# Redesigning a nanobody against the ParE toxin, swap by swap

The target is ParE, the toxin of the bacterial type II toxin-antitoxin system parDE, here from Bacillota.

Target sequence: MRIEISRQAEKDLAKIEMPIRKRIIKELLDLENSLAGKDIKKLKGEIDRWRLRVGDYHIIMTIDQDKVIILVLHIGHRREIYR

The binder is a nanobody, and its starting sequence is: QVQLVESGGGLVQAGGTLKLSCAASGSISSMERLAWYRQAPGKQRELVASIFDGGRTNYADSVKGRFTISKDNAENTLYLRMNSLKPEDTAVYYCKADEVINGRVLPYWGQGTQVTVSS

Structure prediction before any mutation:
Amino acid sequence: MRIEISRQAEKDLAKIEMPIRKRIIKELLDLENSLAGKDIKKLKGEIDRWRLRVGDYHIIMTIDQDKVIILVLHIGHRREIYR
Amino acid sequence: QVQLVESGGGLVQAGGTLKLSCAASGSISSMERLAWYRQAPGKQRELVASIFDGGRTNYADSVKGRFTISKDNAENTLYLRMNSLKPEDTAVYYCKADEVINGRVLPYWGQGTQVTVSS
């Protein structure tokens, strides 16, 4: 798999404190090797939307198995979600 | 800017051993991840092995138990030791370094070294 980080996700990452940001980025790079053992859930009600959880953060992404691409769309703290 | 140069490729018989090197023009100790990729003719480039700044490693299933990734921060060099080589390991092998600045992942790629495994 190849990881692409959207411009919005880059902005989101830049706002996260350094220890957590580093952990999130390592988990994203790790997805290029395997999705196994990761806290990934498909989101209902949306086409091709997946959530990776790292600590208190949710990473929203798309997974294209045919093109072997994971696109990271945005990253947010779980306490700041849902309207 | 970091330049990466691979070496150690060549022609080897099946069952043989090769050690690839990737020399960096700058410090590799600051890289979040270092990795080896390979690309066989007509196929997509694939991840072979990776090593993170804390030393954790990952391997593609096809090479587990046969290949070993390592790095030497003092020499700014990444290695791939390849044992029990098979014809299907024939590919151009590429070194990659991932530098992280503020949330941006900046990749650096080498030019590649050819590995050919004859049966």
């Amino acid at each position: 798999m190849r990881i692409e980080i959207s411009r919005q996700a880059e902005k989101d990452l830049a706002k996260i404190e350094m220890p957590i940001r580093k952990r999130i980025i390592k988990e994203l790079l790790d997805l290029e090797n395997s999705l196994a053992g990761k806290d990934i859930k498909k989101l209902k009600g949306e086409i091709d939307r997946w959530r990776l959880r790292v600590g208190d953060y949710h990473i929203i992404m798309t997974i294209d198995q045919d093109k072997v691409i994971i696109l990271v769309l945005h990253i947010g703290h779980r306490r700041e979600i849902y309207r | 800017q970091v330049q990466l140069v691979e070496s150690g490729g060549g022609l080897v018989q099946a069952g043989g051993t090769l050690k690839l090197s990737c020399a960096a023009s700058g410090s590799i100790s600051s890289m979040e991840r270092l990795a080896w990729y390979r690309q066989a003719p007509g196929k997509q480039r694939e991840l072979v092995a990776s090593i993170f700044d804390g030393g954790r490693t990952n391997y593609a299933d096809s090479v587990k138990g046969r290949f070993t990734i390592s790095k030497d921060n003092a020499e700014n060099t990444l290695y791939l030791r390849m044992n029990s080589l098979k014809p299907e390991d024939t590919a151009v092998y590429y070194c990659k370094a991932d530098e992280v600045i503020n949330g941006r992942v900046l990749p650096y790629w080498g030019q590649g070294t050819q590995v050919t495994v004859s049966s």

All structures and binding effects described here are computed predictions; none has been measured. Residues are numbered sequentially along each chain, not by an antibody scheme. Each design is built on the best one so far, called the parent.

## The middle of CDR3 and the edge of CDR2

The first design makes three swaps: N58->E in CDR2, and N102->D and G103->D in the middle of CDR3. In the parent, the binder's N58 hydrogen-bonds to the target's D30 and packs against its N33. N102 only grazes the target's A14 and R21, and G103 lies loosely near E10, L13 and R21. Together, the swaps are predicted to diminish binding severely, so the parent stays. The model finds no dependable placement for the new side chains, which leaves no new contacts to read. One likely problem is charge: E58 would put an acid beside the target's acidic D30, and D103 would do the same near E10. The three swaps came together, so the blame can't be divided.

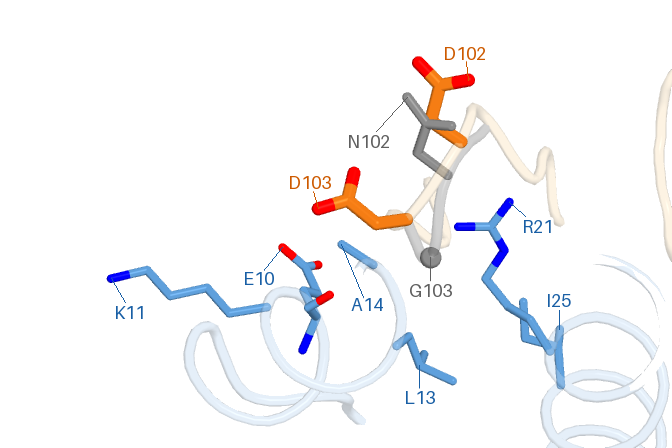
The CDR3 swaps G103->D and N102->D, with old side chains in gray, new ones in orange, and the target's E10, K11, L13, A14, R21 and I25 in blue. These views use one predicted model apiece and draw its polar contacts as dashes; the text follows the consensus of the predictions, so the two can differ.

From the same parent, another design combines F52->W in CDR2 with D98->G and N102->L in CDR3. The binder's F52 packs against the target's K26, L29 and D30, a patch that is part greasy and part charged. D98 makes only slight contact with L29, and N102 is the same loosely placed residue as before. The trio is predicted to diminish binding by a large margin, and the parent is kept. Again the interface isn't modelled reliably. L102 would bring a greasy side chain close to the charged R21, which may not suit it, but the contacts don't show which swap does the harm.

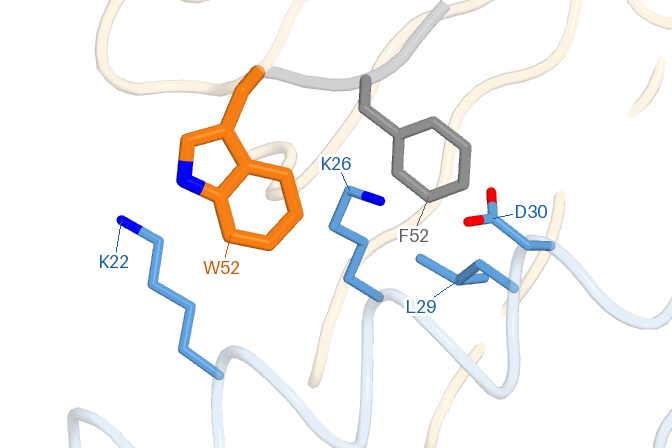
The CDR2 swap F52->W, beside the target's K22, K26, L29 and D30.

## Position 33 and its CDR3 neighbours

A single swap now tests CDR1: R33->V. The binder's R33 packs against the target's L29 and forms a salt bridge with the target's E32. Replacing it is predicted to diminish binding sharply, so R33 remains in the parent. V33 has no trustworthy modelled contacts, but the chemistry offers a simple inference: valine is greasy enough for L29 but has no positive charge to pair with E32. Because this is the only change, the effect belongs to position 33.

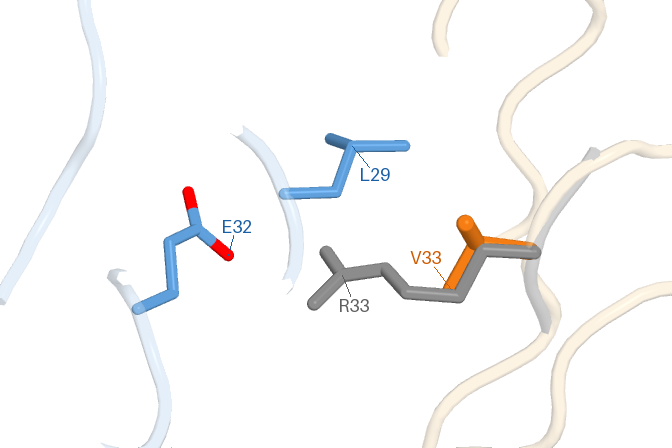
The CDR1 swap R33->V, laid onto the earlier design's pose, with the target's L29 and E32.

The same position is revisited with R33->K, paired with D98->Y in CDR3. R33 has the contacts just described, while D98 barely reaches L29. This pair is predicted to boost binding clearly, and the design becomes the new parent. K33 keeps both the salt bridge with the target's E32 and the packing on L29, and adds a hydrogen bond to L29's backbone. Y98 packs on L29 and E32 and hydrogen-bonds to E32. Elsewhere, the binder's Y37 and Q44 gain contacts with the target's M1, R2 and D66, while the binder's E32, F52 and N58 each lose one. A plausible reason is that tyrosine offers both an aromatic ring for L29 and a polar group for E32, where aspartate brought a negative charge. The two swaps were not tested apart, so they share the credit.

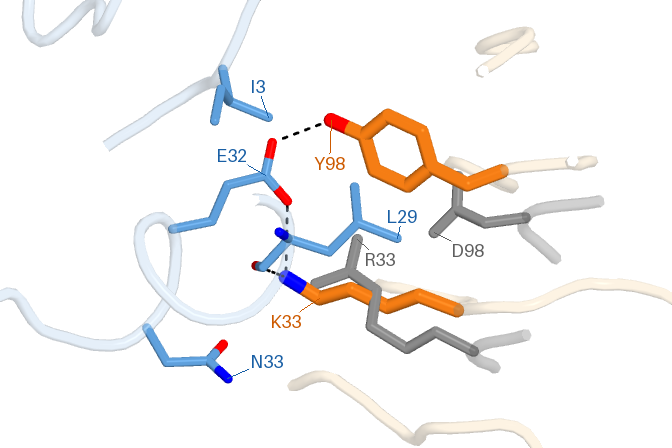
The swaps R33->K and D98->Y, with the target's I3, L29, E32 and N33.

In the next design, K33->R returns arginine to CDR1, and G103->W puts a large aromatic in the middle of CDR3. K33 has the contacts just listed; G103 sits loosely near the target's E10, L13, R21 and I25. Binding is predicted to stay about level, so the parent is not replaced. R33 keeps the salt bridge with the target's E32, packs on L29 and E32, and hydrogen-bonds to N33. W103 packs on L13, A14 and R21, yet the binder's D53 loses its salt bridges with K22 and K26. Either basic residue seems able to serve at position 33, probably because both carry the charge that E32 calls for. Why W103's added packing brings no predicted gain is not clear from the contacts.

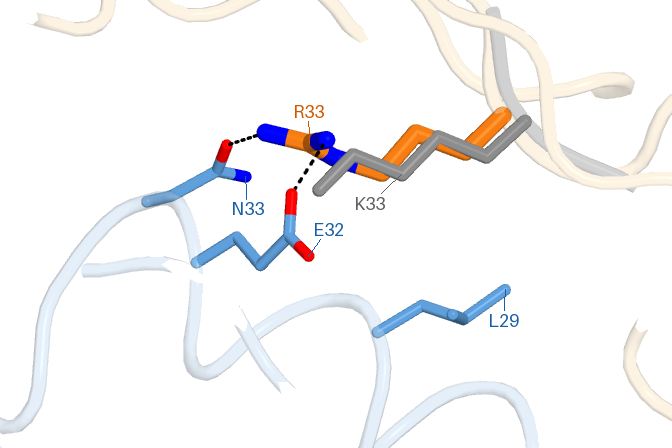
The CDR1 swap K33->R, beside the target's L29, E32 and N33.

Two basic residues are replaced in the design that follows, with K33->L in CDR1 and K96->G at the start of CDR3. In the parent, both lysines form salt bridges with the target's E32, and K33 also holds on to L29. The pair is predicted to diminish binding drastically and is not carried forward. No reliable contacts can be read for L33 or G96. The likely cost is the loss of positive charge facing E32, though this design can't say which lysine matters more.

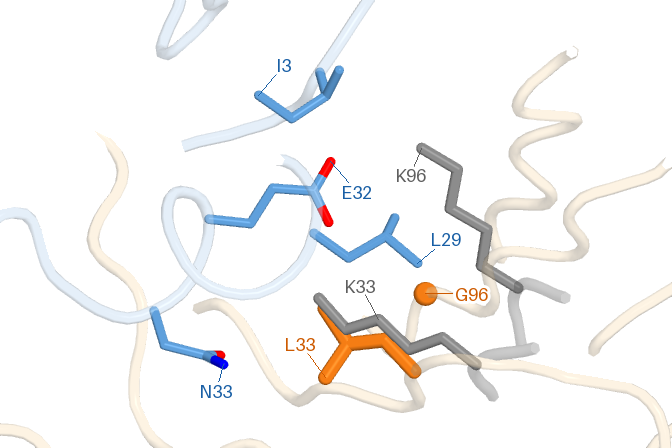
The swaps K33->L and K96->G, around the target's I3, L29, E32 and N33.

## CDR2 and CDR1 over the helix

Attention returns to CDR2 with F52->V alone. In the current parent, F52 packs on the target's L29 and D30. The swap is predicted to diminish binding greatly, so phenylalanine stays. This time the model does show the interface: V52 makes no lasting contact with the target, and the neighbouring D53 loses its salt bridges with K22 and K26. Valine is smaller and has no aromatic ring, so it probably can't cover the surface that phenylalanine does.

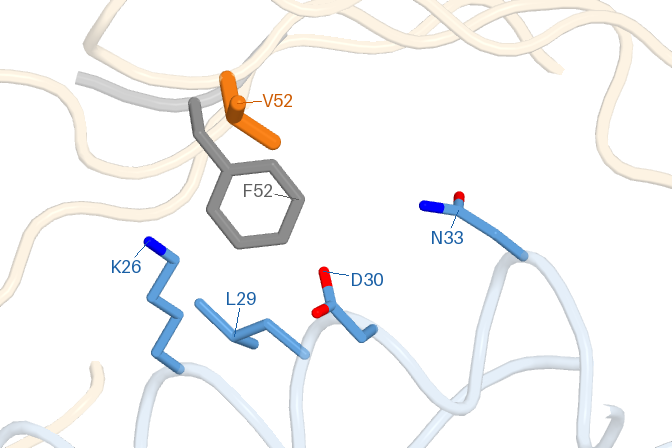
The CDR2 swap F52->V, near the target's K26, L29, D30 and N33.

K33->L also appears by itself, with K96 left in place. K33 still has its salt bridge with the target's E32, its packing on L29 and its hydrogen bond to L29's backbone. Even alone, the swap is predicted to diminish binding severely, and the parent keeps its lysine. L33's placement is too uncertain to interpret. Like valine before it, leucine is greasy but uncharged, which supports the inference that E32 needs a positive partner. The earlier pair could therefore have failed through K33->L alone, leaving the role of K96 open.

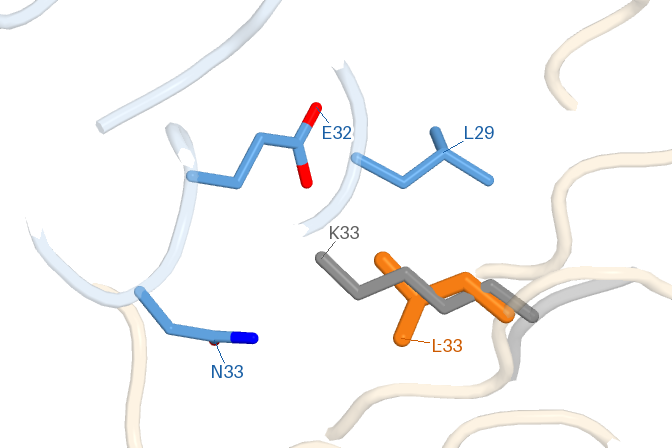
The CDR1 swap K33->L, with the target's L29, E32 and N33.

Two charged CDR2 residues change in another design: D53->S and R56->K. D53 forms salt bridges with the target's K22 and K26, and R56 forms one with D30. The predicted effect on binding is close to nil, so the parent is retained. S53 has no steady contact with the target, while K56 preserves the salt bridge with D30. It seems that D53's salt bridges add little here, and that either basic residue can answer the acid at D30.

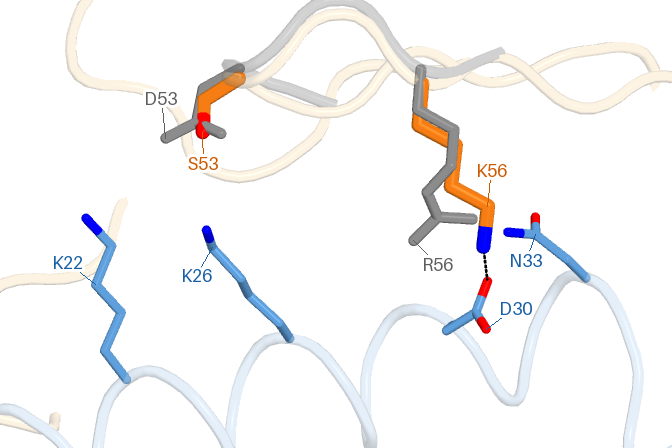
The CDR2 swaps R56->K and D53->S, with the target's K22, K26, D30 and N33.

The next trio is E32->L and K33->D in CDR1, with S50->L in CDR2. The binder's E32 forms a salt bridge with the target's K22 and packs on K26 and L29. K33 pairs with the target's own E32, and S50 hydrogen-bonds to N33. This combination is predicted to diminish binding very strongly and is dropped. It yields no interface that can be trusted. D33 would set an acid against the target's acidic E32, which is a likely source of trouble, but the other two swaps also give up polar contacts and can't be cleared.

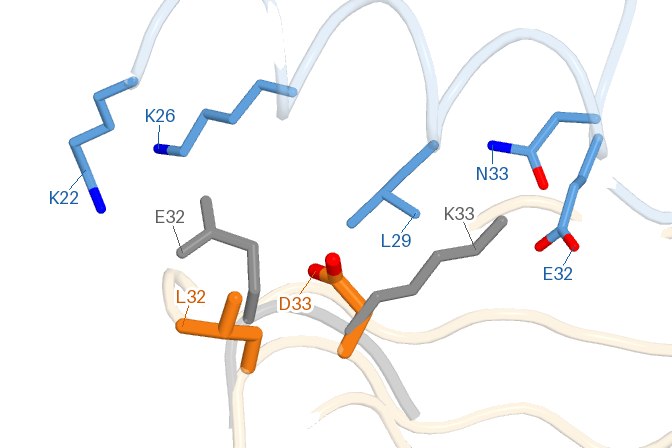
The CDR1 swaps K33->D and E32->L, laid onto the earlier design's pose, with the target's K22, K26, L29, E32 and N33.

F52->H and D53->S in CDR2 are then joined by R104->E in CDR3. F52 packs on L29 and D30, D53 bridges to K22 and K26, and R104 sits close to the target's E10 with only faint contact. Binding is predicted to diminish heavily, and the parent remains. The modelled placement is again unreliable. D53->S made little difference when paired with R56->K, so suspicion falls more on H52 and on E104, which would place an acid near E10. The design can't separate those two.

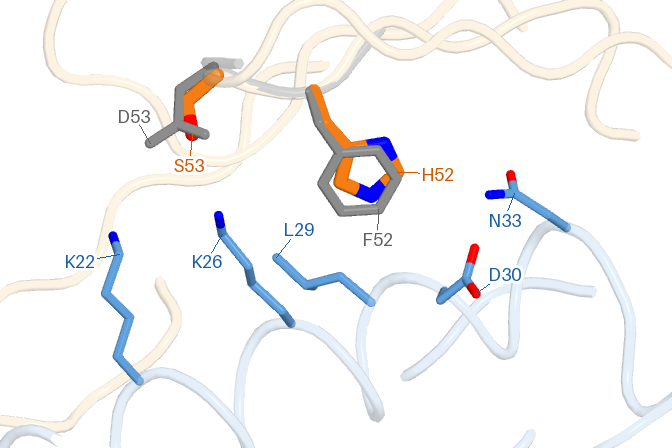
The CDR2 swaps F52->H and D53->S, laid onto the earlier design's pose, with the target's K22, K26, L29, D30 and N33.

A further design pairs E32->Y in CDR1 with F52->W in CDR2. The binder's E32 is the acid that pairs with the target's K22, and F52 is the aromatic on L29 and D30. The pair is predicted to diminish binding markedly, so neither swap is kept. The new contacts can't be read with any confidence. Tyrosine lacks the negative charge that suits K22, which may explain the loss, but W52 changed at the same time.

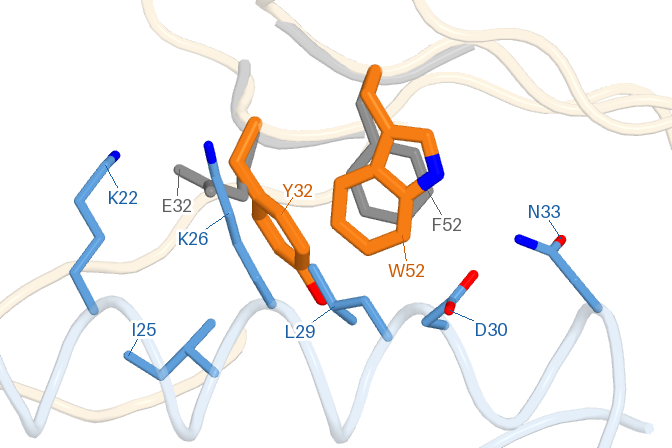
The swaps F52->W and E32->Y, laid onto the earlier design's pose, with the target's K22, I25, K26, L29, D30 and N33.

## The end of CDR3

Near the end of CDR3, P107->F is made alone. P107 has no lasting contact with the target. The swap is predicted to boost binding greatly, and the design takes over as the parent. F107 packs on the target's I3, in a strand, while Q44 loses its hydrogen bond to D66's backbone, the binder's R45 no longer sits close to the like-charged R2, and D53 gives up its salt bridge with K22. The likely benefit is greasy contact: a large aromatic side chain now covers an isoleucine that proline left untouched.

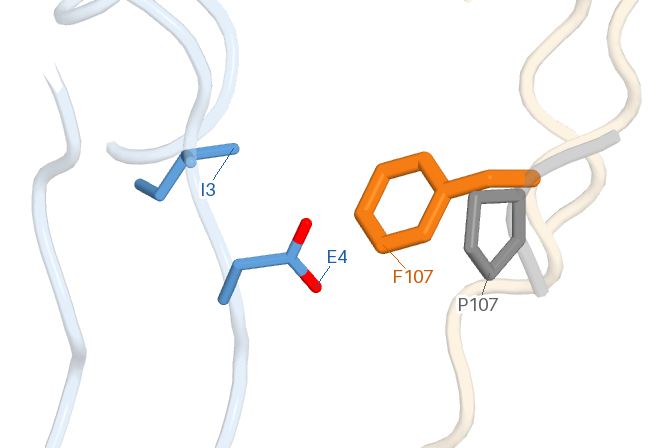
The CDR3 swap P107->F, beside the target's I3 and E4.

With F107 in place, three positions change together: K33->V, R56->T and G103->V. K33 pairs with the target's E32 and packs on L29, R56 pairs with D30, and G103 lies loosely near E10, L13, A14 and R21. The set is predicted to diminish binding profoundly, so the parent is unchanged. Its interface can't be modelled reliably. V33 and T56 both remove positive charges that face acids on the target. Uncharged residues at 33 did badly on their own in earlier parents, so V33 could be enough to account for the loss, though T56 and V103 are not ruled out.

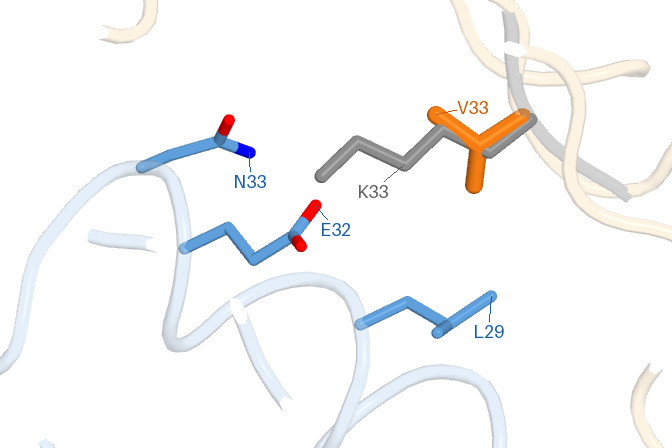
The CDR1 swap K33->V, laid onto the earlier design's pose, with the target's L29, E32 and N33.

## CDR2 and CDR3 together

F52->W, seen so far only in combinations, is now made alone. F52 packs on the target's L29 and D30. The swap is predicted to leave binding essentially where it was, and the parent stands. W52 packs on the same two residues, while K33 loses its packing on L29 and D53 its salt bridge with K26. Both side chains are large aromatics, which probably explains why one can stand in for the other. This also hints that the partners, rather than W52, caused the earlier losses, though those designs had different parents.

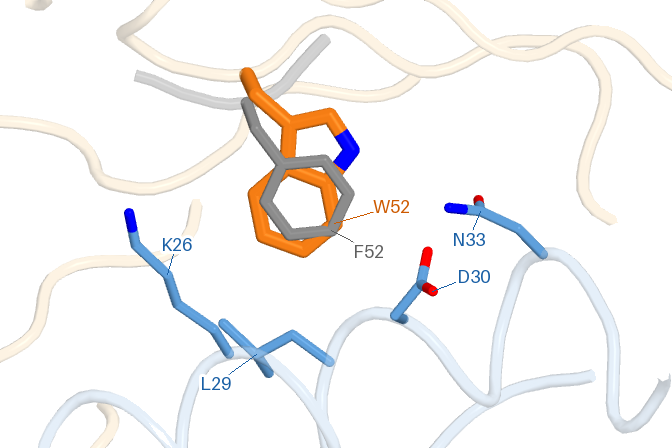
The CDR2 swap F52->W, with the target's K26, L29, D30 and N33.

In the middle of CDR3, N102->G is also made alone. N102 lightly touches the target's R21 and I25. Hardly any change in binding is predicted, and the parent is kept. G102 has the same light contacts, so the asparagine side chain seems to contribute little.

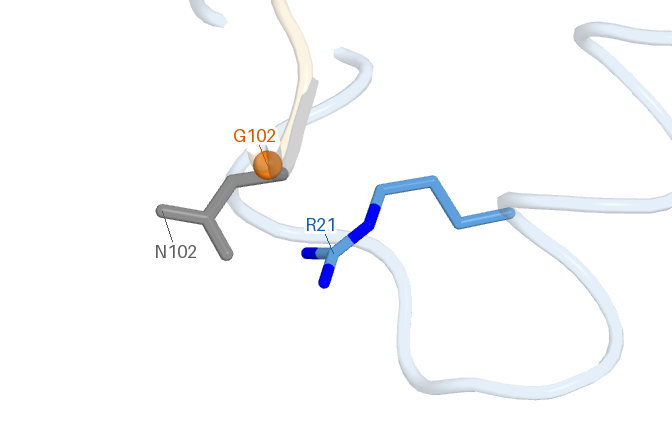
The CDR3 swap N102->G, near the target's R21.

Three aromatic positions are changed in one design: F52->W, Y98->R and F107->L. F52 covers L29 and D30, Y98 packs on L29 and E32 while hydrogen-bonding to E32, and F107 packs on I3. The combination is predicted to diminish binding by a wide margin and goes no further. No dependable contacts emerge. W52 was tolerated alone in this same parent, so the loss probably involves R98, L107 or both, each of which gives up an aromatic ring beside a greasy target residue.

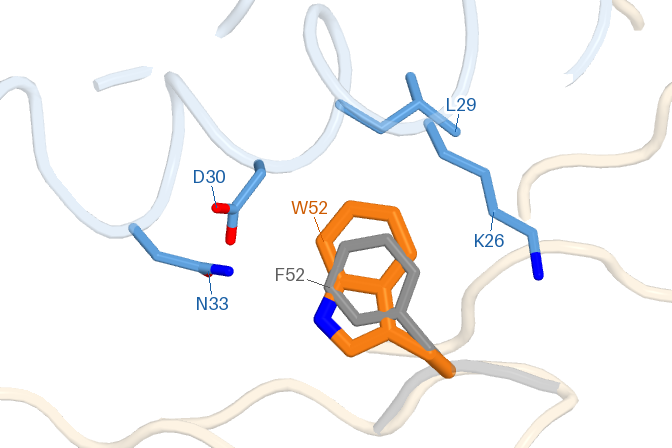
The CDR2 swap F52->W, laid onto the earlier design's pose, with the target's K26, L29, D30 and N33.

F52->W appears again, this time with N58->Q in CDR2 and G103->A in CDR3. F52 has its usual place on L29 and D30, N58 hydrogen-bonds to and packs on N33, and G103 has only loose contact with E10, L13, A14 and R21. Together they are predicted to boost binding clearly, and this design becomes the parent. W52 now packs on K26 as well as L29 and D30. Q58 hydrogen-bonds to both D30 and N33, and A103 packs on L13 and A14. The binder's E32 regains its salt bridge with K22, R104 packs on E10, and F107 reaches L29, while K33 loses packing on L29 and D53 its salt bridge with K26. Since W52 alone changed little, the gain probably depends on Q58, A103 or the combination. Glutamine's longer polar side chain and alanine's small greasy one both suit their surroundings.

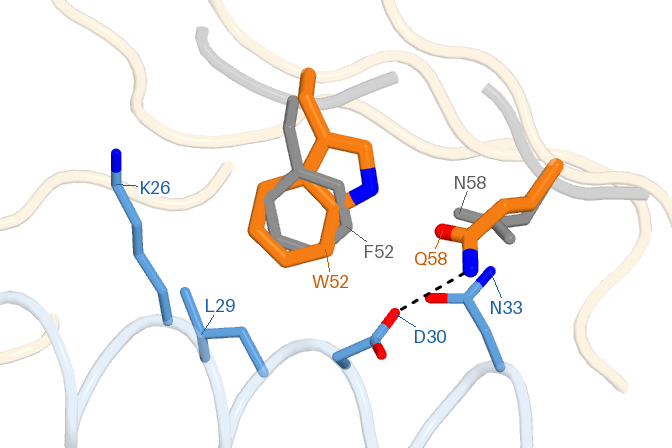
The CDR2 swaps F52->W and N58->Q, with the target's K26, L29, D30 and N33.

This last parent is the best design overall, and it is predicted to bind far better than the starting nanobody. It differs from the start by R33->K, F52->W, N58->Q, D98->Y, G103->A and P107->F.

Best design: QVQLVESGGGLVQAGGTLKLSCAASGSISSMEKLAWYRQAPGKQRELVASIWDGGRTQYADSVKGRFTISKDNAENTLYLRMNSLKPEDTAVYYCKAYEVINARVLFYWGQGTQVTVSS

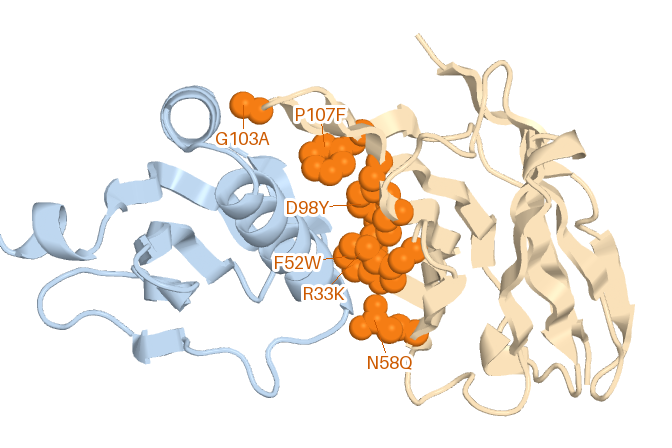
The whole complex, with the target in pale blue, the binder in pale orange, and the side chains that differ from the start as orange spheres.

## What this target wants from a binder

The predictions favor a binder that matches charges along ParE's helix and covers its greasy patches with aromatic rings. The clearest charge lesson is at position 33, which faces the target's E32. Lysine and arginine both serve there, whereas valine and leucine each fail alone; aspartate also fails, though only alongside other swaps. K96 faces the same acid and is sensibly kept basic, but its own importance was never isolated. At 56, either arginine or lysine can pair with D30, and the one uncharged choice, threonine, appeared only in a failed combination.

The binder's E32 complements the target's K22 and K26. Both uncharged replacements came in losing combinations, so keeping the acid is the cautious choice. D53 seems more dispensable, since serine was tolerated there in one pairing.

Position 52 calls for a large aromatic: phenylalanine and tryptophan are nearly interchangeable alone, while valine is a poor substitute. At 107, phenylalanine against I3 gives the largest gain tied to a single swap. Tyrosine at 98 suits the mixed surface of L29 and E32, although its credit is shared with K33.

Elsewhere the guidance is softer. Glutamine at 58 and alanine at 103 belong to the best design but were not tested separately. Position 102 tolerates glycine, so it offers little grip. What the predictions advise against most firmly is an uncharged residue at 33 or a small one at 52. Adding acids near the target's D30, E10 or E32 also looks risky, though every design that did so carried other swaps too.